# Reshaping a minibinder against an Actinomycetes N-acetyltransferase

Target N-acetyltransferase: MTLTFTLDPVVDPSLRDGILALWADVSNAGGAVGFVPPVTPDDIRPSLDKHLAGVADGGCRLVLGHDEDGAVAATAFLTHNTHRLQLHWLWAYTVMVHPRHQGKGYGRDLMAATEAAARSVGNIDAIRLTCRGGLGLEHFYASCGYKEVGRVPGAVRVAPGDDRDDITMLLPLY

Starting 81-residue minibinder: GEISIEEAKRLIEETAKEKGVSIATAFESVYAKMESLENIKRTFVAFLELTGRASPELVERILNSTEDELYGFVADVFLTQ

The predicted pose of the binder on its target:
């Protein structure tokens, strides 16, 4: 069984609510998507509205995964740069898979769909993202074709006395 | 040293209490200190059991996984920016 991925779906209120629920569930399950649990969809709404404003004006692309029941199961947001010398690459943000689908390999499927989406945009030479050290996520992204291009030592404080590197990963599309 | 799944659970719970952080945050701190693949696997299984996400089938797949497969299982939980 696999997820079905759509680039830039029409975002009606039902889909927006589905993404809010996904983001809240990921956050409450311990995913590092910008919020400390406990979190509600209302806590997340301003952040999602910012992403969706970008989708509406062409500054951001939404990769959306649905499960076999049609429920929202995964996202990635590909954000264009506004600086004229940086138009040739995208950031990937808010890359998440619903906790109910964990352990099925859908993270790798999402990353493949994200790469395909970026290639379909045209004139994009790379995707850039960050992850923190300690979990081996840089190795996961490497298995998806990303390369570690830098890290800032100790830049992410996970807990008192526990600082992790902030690792920048780059996927060349050329 | 080898750590059992039950010892890893206890360590995660103790770390959460000592640091005043969630089980997920404590897991991350404990997991990052593990040096052998087997201890890394057992610590991840301990986390899944503590959070009600383990099944016998999933546990078997994790314990028998290659290193690359393990990173995929971990990414499904912690994939984010």
């Amino acid at each position: 069984m696999t997820l079905t991925f759509t680039l830039d779906p029409v975002v009606d209120p039902s889909l927006r609510d589905g993404i809010l629920a996904l983001w809240a569930d990921v956050s409450n399950a311990g995913g590092a998507v910008g919020f400390v649990p406990p979190v509600t969809p209302d806590d997340i709404r301003p952040s999602l509205d910012k992403h969706l404003a970008g989708v509406a004006d062409g500054g951001c692309r939404l990769v959306l995964g649905h499960d076999e029941d049609g429920a929202v199961a995964a996202t990635a947001f590909l954000t264009h740069n506004t600086h004229r010398l940086q138009l040739h690459w995208l950031w990937a943000y808010t890359v998440m898979v619903h906790p109910r689908h964990q352990g099925k390999g859908y993270g790798r499927d999402l990353m493949a769909a994200t790469e395909a989406a970026a290639r379909s945009v045209g004139n994009i030479d790379a995707i850039r993202l960050t992850c923190r050290g300690g979990l081996g996520l840089e190795h996961f992204y490497a298995s998806c074709g990303y390369k570690e291009v830098g890290r800032v030592p100790g830049a992410v404080r996970v807990a008192p006395g526990d600082d992790r590197d902030d690792i920048t990963m780059l996927l060349p599309l050329y | 040293g080898e750590i059992s799944i039950e010892e890893a659970k206890r360590l995660i719970e103790e770390t959460a209490k000592e640091k005043g952080v969630s089980i997920a945050t404590a897991f991350e701190s404990v997991y990052a200190k593990m040096e052998s693949l087997e201890n890394i696997k057992r610590t991840f299984v301990a986390f899944l059991e503590l959070t009600g996400r383990a099944s016998p089938e999933l546990v078997e797949r994790i314990l028998n996984s290659t290193e690359d497969e393990l990173y995929g299982f971990v990414a499904d939980v912690f994939l984010t920016q």

The site included a glycine-rich target stretch, Q102 to G107, and a hydrophobic patch around V95, L135, F140 and Y141. The binder's helix 5 and tail lay against these, while its helix 2 faced target R132, D162 and R164. All structures and binding effects here are computed and would need experimental confirmation.

Each design was built on the current lead, the best sequence so far, beginning with the starting binder. Every change refers to a binder residue.

## R53->Q, V77->A and L79->G

Predicted binding was impaired by R53->Q, V77->A and L79->G. In the binder's tail, L79 had nestled against target V95, G107, F140 and Y141, whereas glycine only grazed that pocket. Binder A77 largely let go of target Q102, and Q53 switched its hydrogen bond from target A29 to Q102. The emptied hydrophobic pocket was a plausible cost.

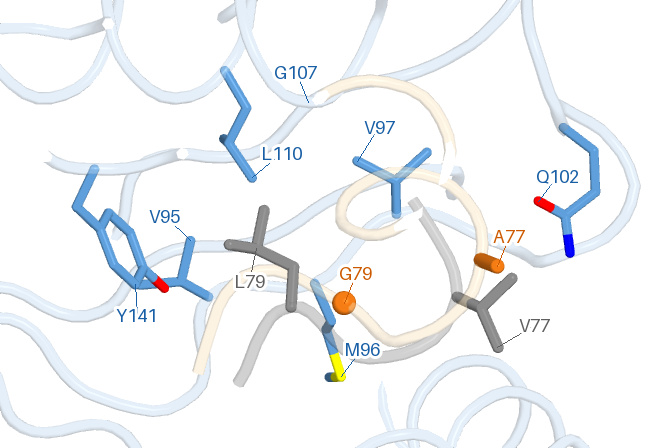
L79->G and V77->A near target V95, Q102 and Y141, with old side chains gray, new ones orange and target residues blue. The close-ups each come from a single predicted structure, whose polar contacts are dashed; a bond that most other predictions lack is treated as absent in the text.

## F73->Y and L79->G

Against the current lead, the design with F73->Y and L79->G lost on predicted affinity. On binder helix 5, Y73 rested against target G103 as phenylalanine had. Glycine again vacated the pocket, and binder Q81 lost target Y93 and T130. The shared change suggested that removing leucine without compensation was costly.

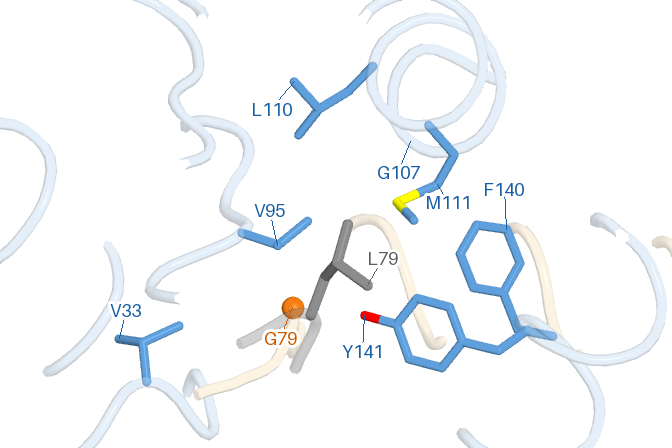
L79->G among target V95, F140 and Y141.

## K19->E, L58->F and F78->Y

With K19->E, L58->F and F78->Y, modelled binding stayed about level, and the lead stood. Binder F58 reached target Q102 and G103, and Y78 added target G30 and G31 to its L135 contact. Binder E19 lacked lysine's hydrogen bond to the target P160 backbone. These differences may have been minor or cancelled out.

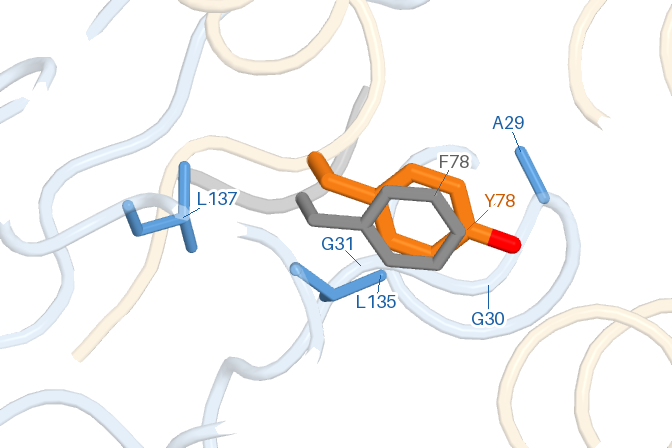
F78->Y beside target G30, G31 and L135.

## T25->R, F27->N and Y71->K

The design with T25->R, F27->N and Y71->K was predicted to associate far less readily than the current lead. It could not be placed reliably, leaving its contacts unknown. Binder T25 and F27 had only brushed the target, but Y71 had lain against target G136, H139 and F140. Losing that ring, or disturbing helix 2 through the other changes, might have been responsible.

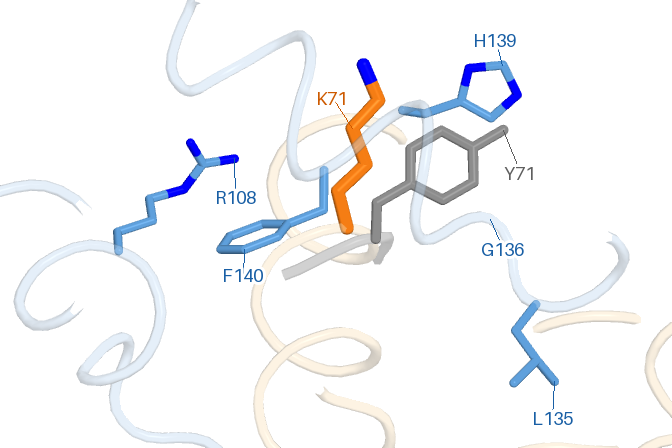
Y71->K with target G136, H139 and F140.

## V21->K, R53->M and R61->H

Carrying V21->K, R53->M and R61->H, the design was expected to bind much more weakly. The binder's arginines had donated hydrogen bonds to the target backbone at A29 and G103. Binder M53 moved to target Q102, H61 found no lasting partner, and K21 touched target A159. The lost hydrogen bonds may have mattered, but no change was isolated.

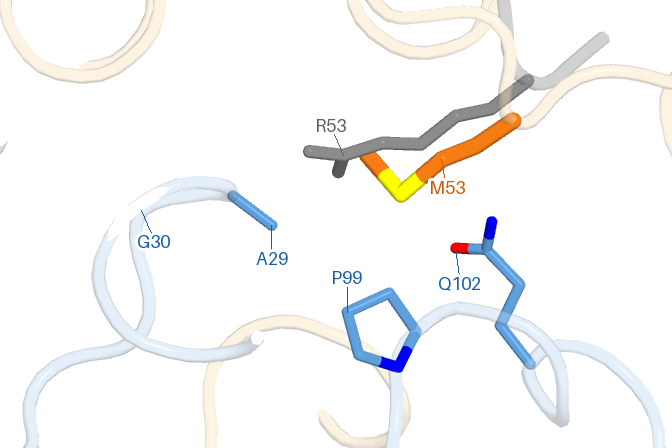
R53->M near target A29 and Q102.

## R53->Q and T80->S

The R53->Q and T80->S changes left predicted affinity about the same and were not kept. The binder's loop residue 53 again traded target A29 for Q102. In the tail, T80 had paired backbone to backbone with target V95, while serine bonded to target A32 instead. Each position apparently exchanged one polar contact for a comparable one.

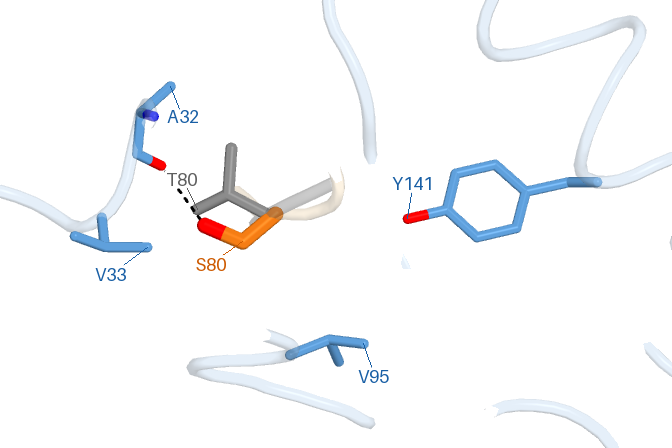
T80->S near target A32, V95 and Y141.

## R61->S and L79->M

Computed binding was essentially unchanged by R61->S and L79->M, so the starting binder remained the lead. Binder S61 gave up the hydrogen bond to target G103. Methionine occupied leucine's pocket, reaching target L110 and M111 but losing Y141, and seemed an adequate hydrophobic substitute.

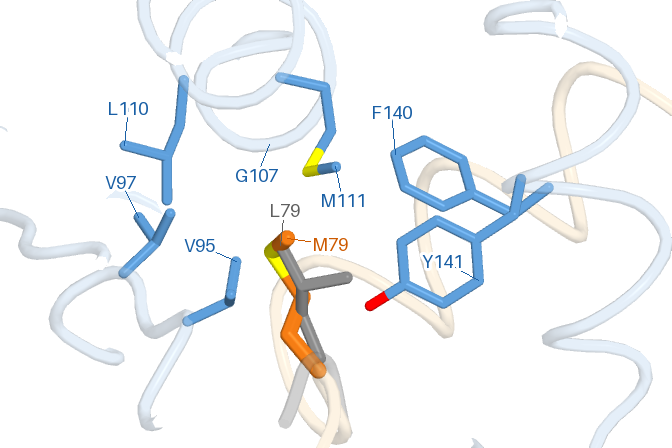
L79->M among target V95, L110, M111 and F140.

## S29->Y, R53->K and Y71->F

Against the current lead, the design with S29->Y, R53->K and Y71->F lost heavily on predicted affinity. Binder Y29 leaned on target D162 without serine's hydrogen bond, and K53 scarcely reached target A29, arginine's partner. Binder F71 preserved tyrosine's ring contacts. These modest differences did not explain so large a drop.

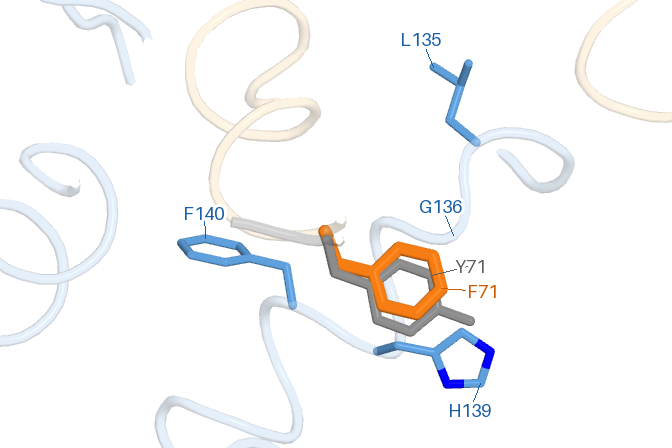
Y71->F beside target G136, H139 and F140.

## F73->Y, L79->G and T80->S

With F73->Y, L79->G and T80->S, predicted binding went up, and this design became the current lead. Binder Y73 still touched target G103, and G79 made only glancing contacts. Binder S80 kept threonine's backbone pairing with target V95, extended it to T94, and both touched and hydrogen-bonded to target Y141.

F73->Y and L79->G had fared worse without T80->S, so serine made the difference in this background. Yet serine had brought no net gain alongside R53->Q, with L79 present. Perhaps glycine supplied the room and flexibility for the small hydroxyl side chain to reach target Y141.

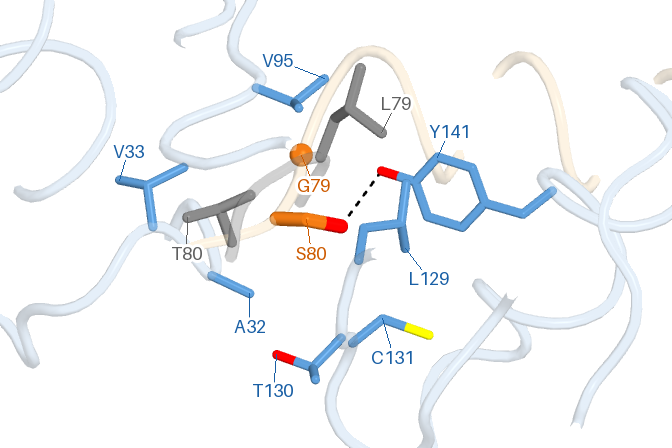
T80->S and L79->G near target V95 and Y141.

## R61->K and V77->A

The design with R61->K and V77->A was predicted to associate more readily and took over as lead. Both shorter side chains withdrew: binder K61 lost the hydrogen bond to target G103, and A77 only skimmed target Q102. Binder R53 and L58 gained contacts with that glutamine, so trimming may have let neighbors settle closer.

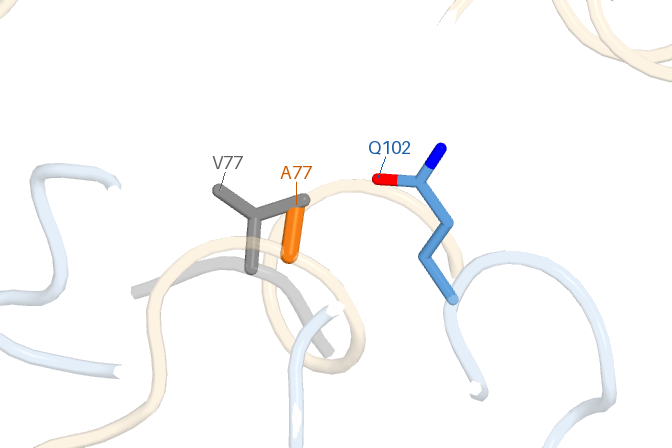
V77->A beside target Q102.

## S22->P and F47->L

Carrying S22->P and F47->L, the design was expected to bind far more weakly than the current lead. Binder S22 and F47 had merely grazed target P37 and A29, respectively. Proline now touched target P38, while leucine had no steady partner. The contacts did not explain the loss; a stiffened loop or altered packing around helix 3 might have distorted the binder.

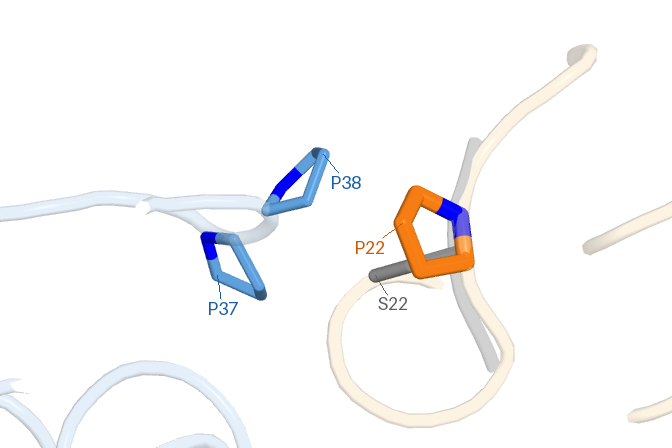
S22->P near target P37 and P38.

## S29->H, F78->Y and S80->Y

The S29->H, F78->Y and S80->Y changes severely compromised predicted affinity. Binder H29 gained a hydrogen bond to target D162, and Y78 retained phenylalanine's contacts. Binder Y80 spread across target V95, V97, G107 and F140 but lost serine's hydrogen bond to target Y141. A bulky ring may have suited this spot poorly despite touching more of it.

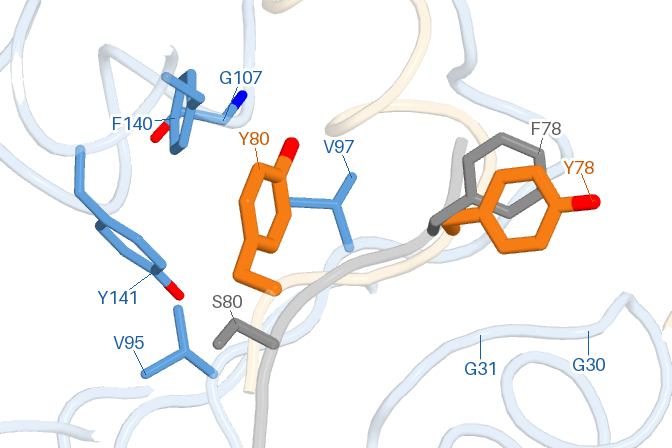
S80->Y and F78->Y with target G30, V95, L135 and Y141.

## S29->D, A75->V and F78->I

Modelled binding was impaired by S29->D, A75->V and F78->I. Where serine had made little contact, binder D29 put a negative charge near target D162, probably causing repulsion. Binder V75 met target F140 as alanine had. Binder I78 still touched target G30 and L135, but its backbone bond shifted from target A32 to G31, another possible cost.

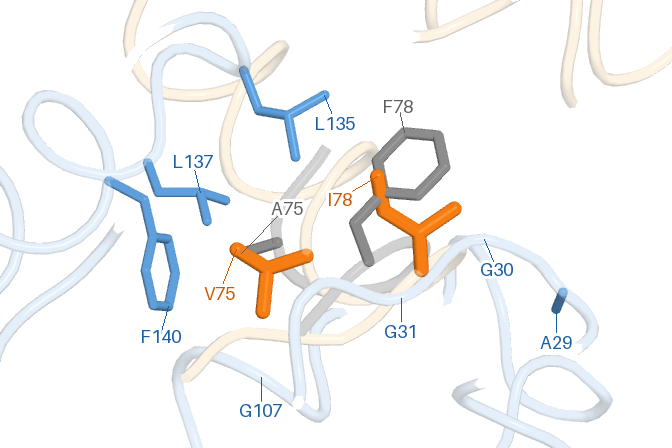
F78->I and A75->V near target G31, L135 and F140.

## E28->K and K61->R

Against the current lead, the design with E28->K and K61->R fell far behind on predicted affinity. On binder helix 2, E28 had formed salt bridges with target R132 and R164. Lysine lost these and bonded to the target G30 backbone, while binder R61 regained its bond to target G103. Reversing the charge beside the target's arginines was the likeliest cause.

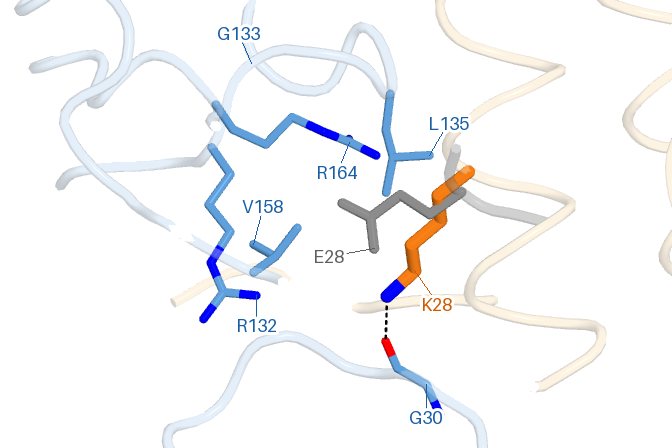
E28->K with target G30, R132 and R164.

## N39->D and R53->Q

With N39->D and R53->Q, computed binding rose, and both changes were kept. Binder position 39, on helix 3, had no stable target contact before or after. Binder Q53 held hydrogen bonds to target A29 and Q102, as arginine had, but shifted its packing toward A29. Binder K61 gained a bond to target G103, and Q81 one to target T94. A subtle repositioning may have helped, though neither change was tested alone.

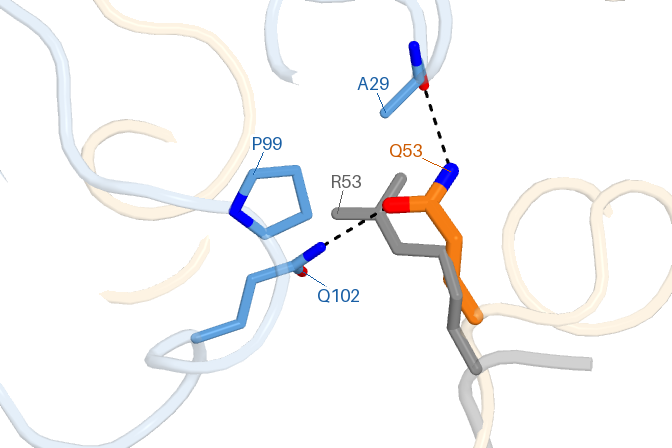
R53->Q near target A29, P99 and Q102.

## What this target wants from a binder

The best design overall: GEISIEEAKRLIEETAKEKGVSIATAFESVYAKMESLEDIKRTFVAFLELTGQASPELVEKILNSTEDELYGYVADAFGSQ

It carried N39->D, R53->Q, R61->K, F73->Y, V77->A, L79->G and T80->S. Its interface was modelled with confidence, and its predicted binding far exceeded that of the start.

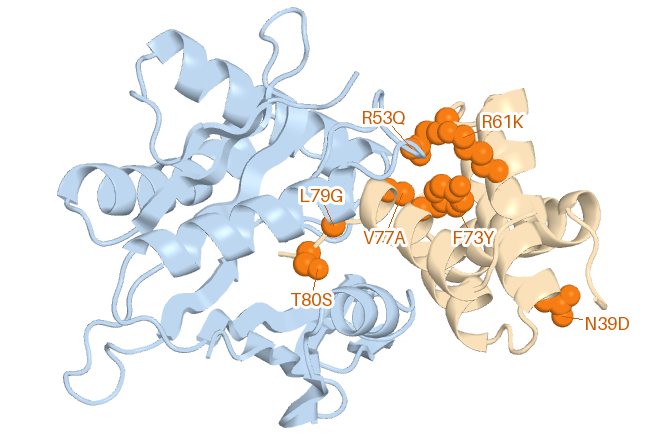
The final complex, with the target pale blue, the binder pale orange and changed side chains as orange spheres.

The predictions favored an acidic binder residue 28 facing target R132 and R164, with aromatic rings at binder 71 and 78 against target F140 and L135, respectively. Binder D76, never varied, hydrogen-bonded to the backbone of the target's glycine-rich stretch. In the tail, they favored G79 paired with a small, polar S80 reaching target Y141. Binder Q53 and K61 supplied further hydrogen bonds, alongside a compact A77.

Because changes came in groups, the warnings are inferences. The predictions argued against a positive charge at binder 28, a negative or bulky residue at 29, a large ring at 80, glycine at 79 without serine at 80, and casual replacement of S22, F27 or F47, which may support the binder's own shape.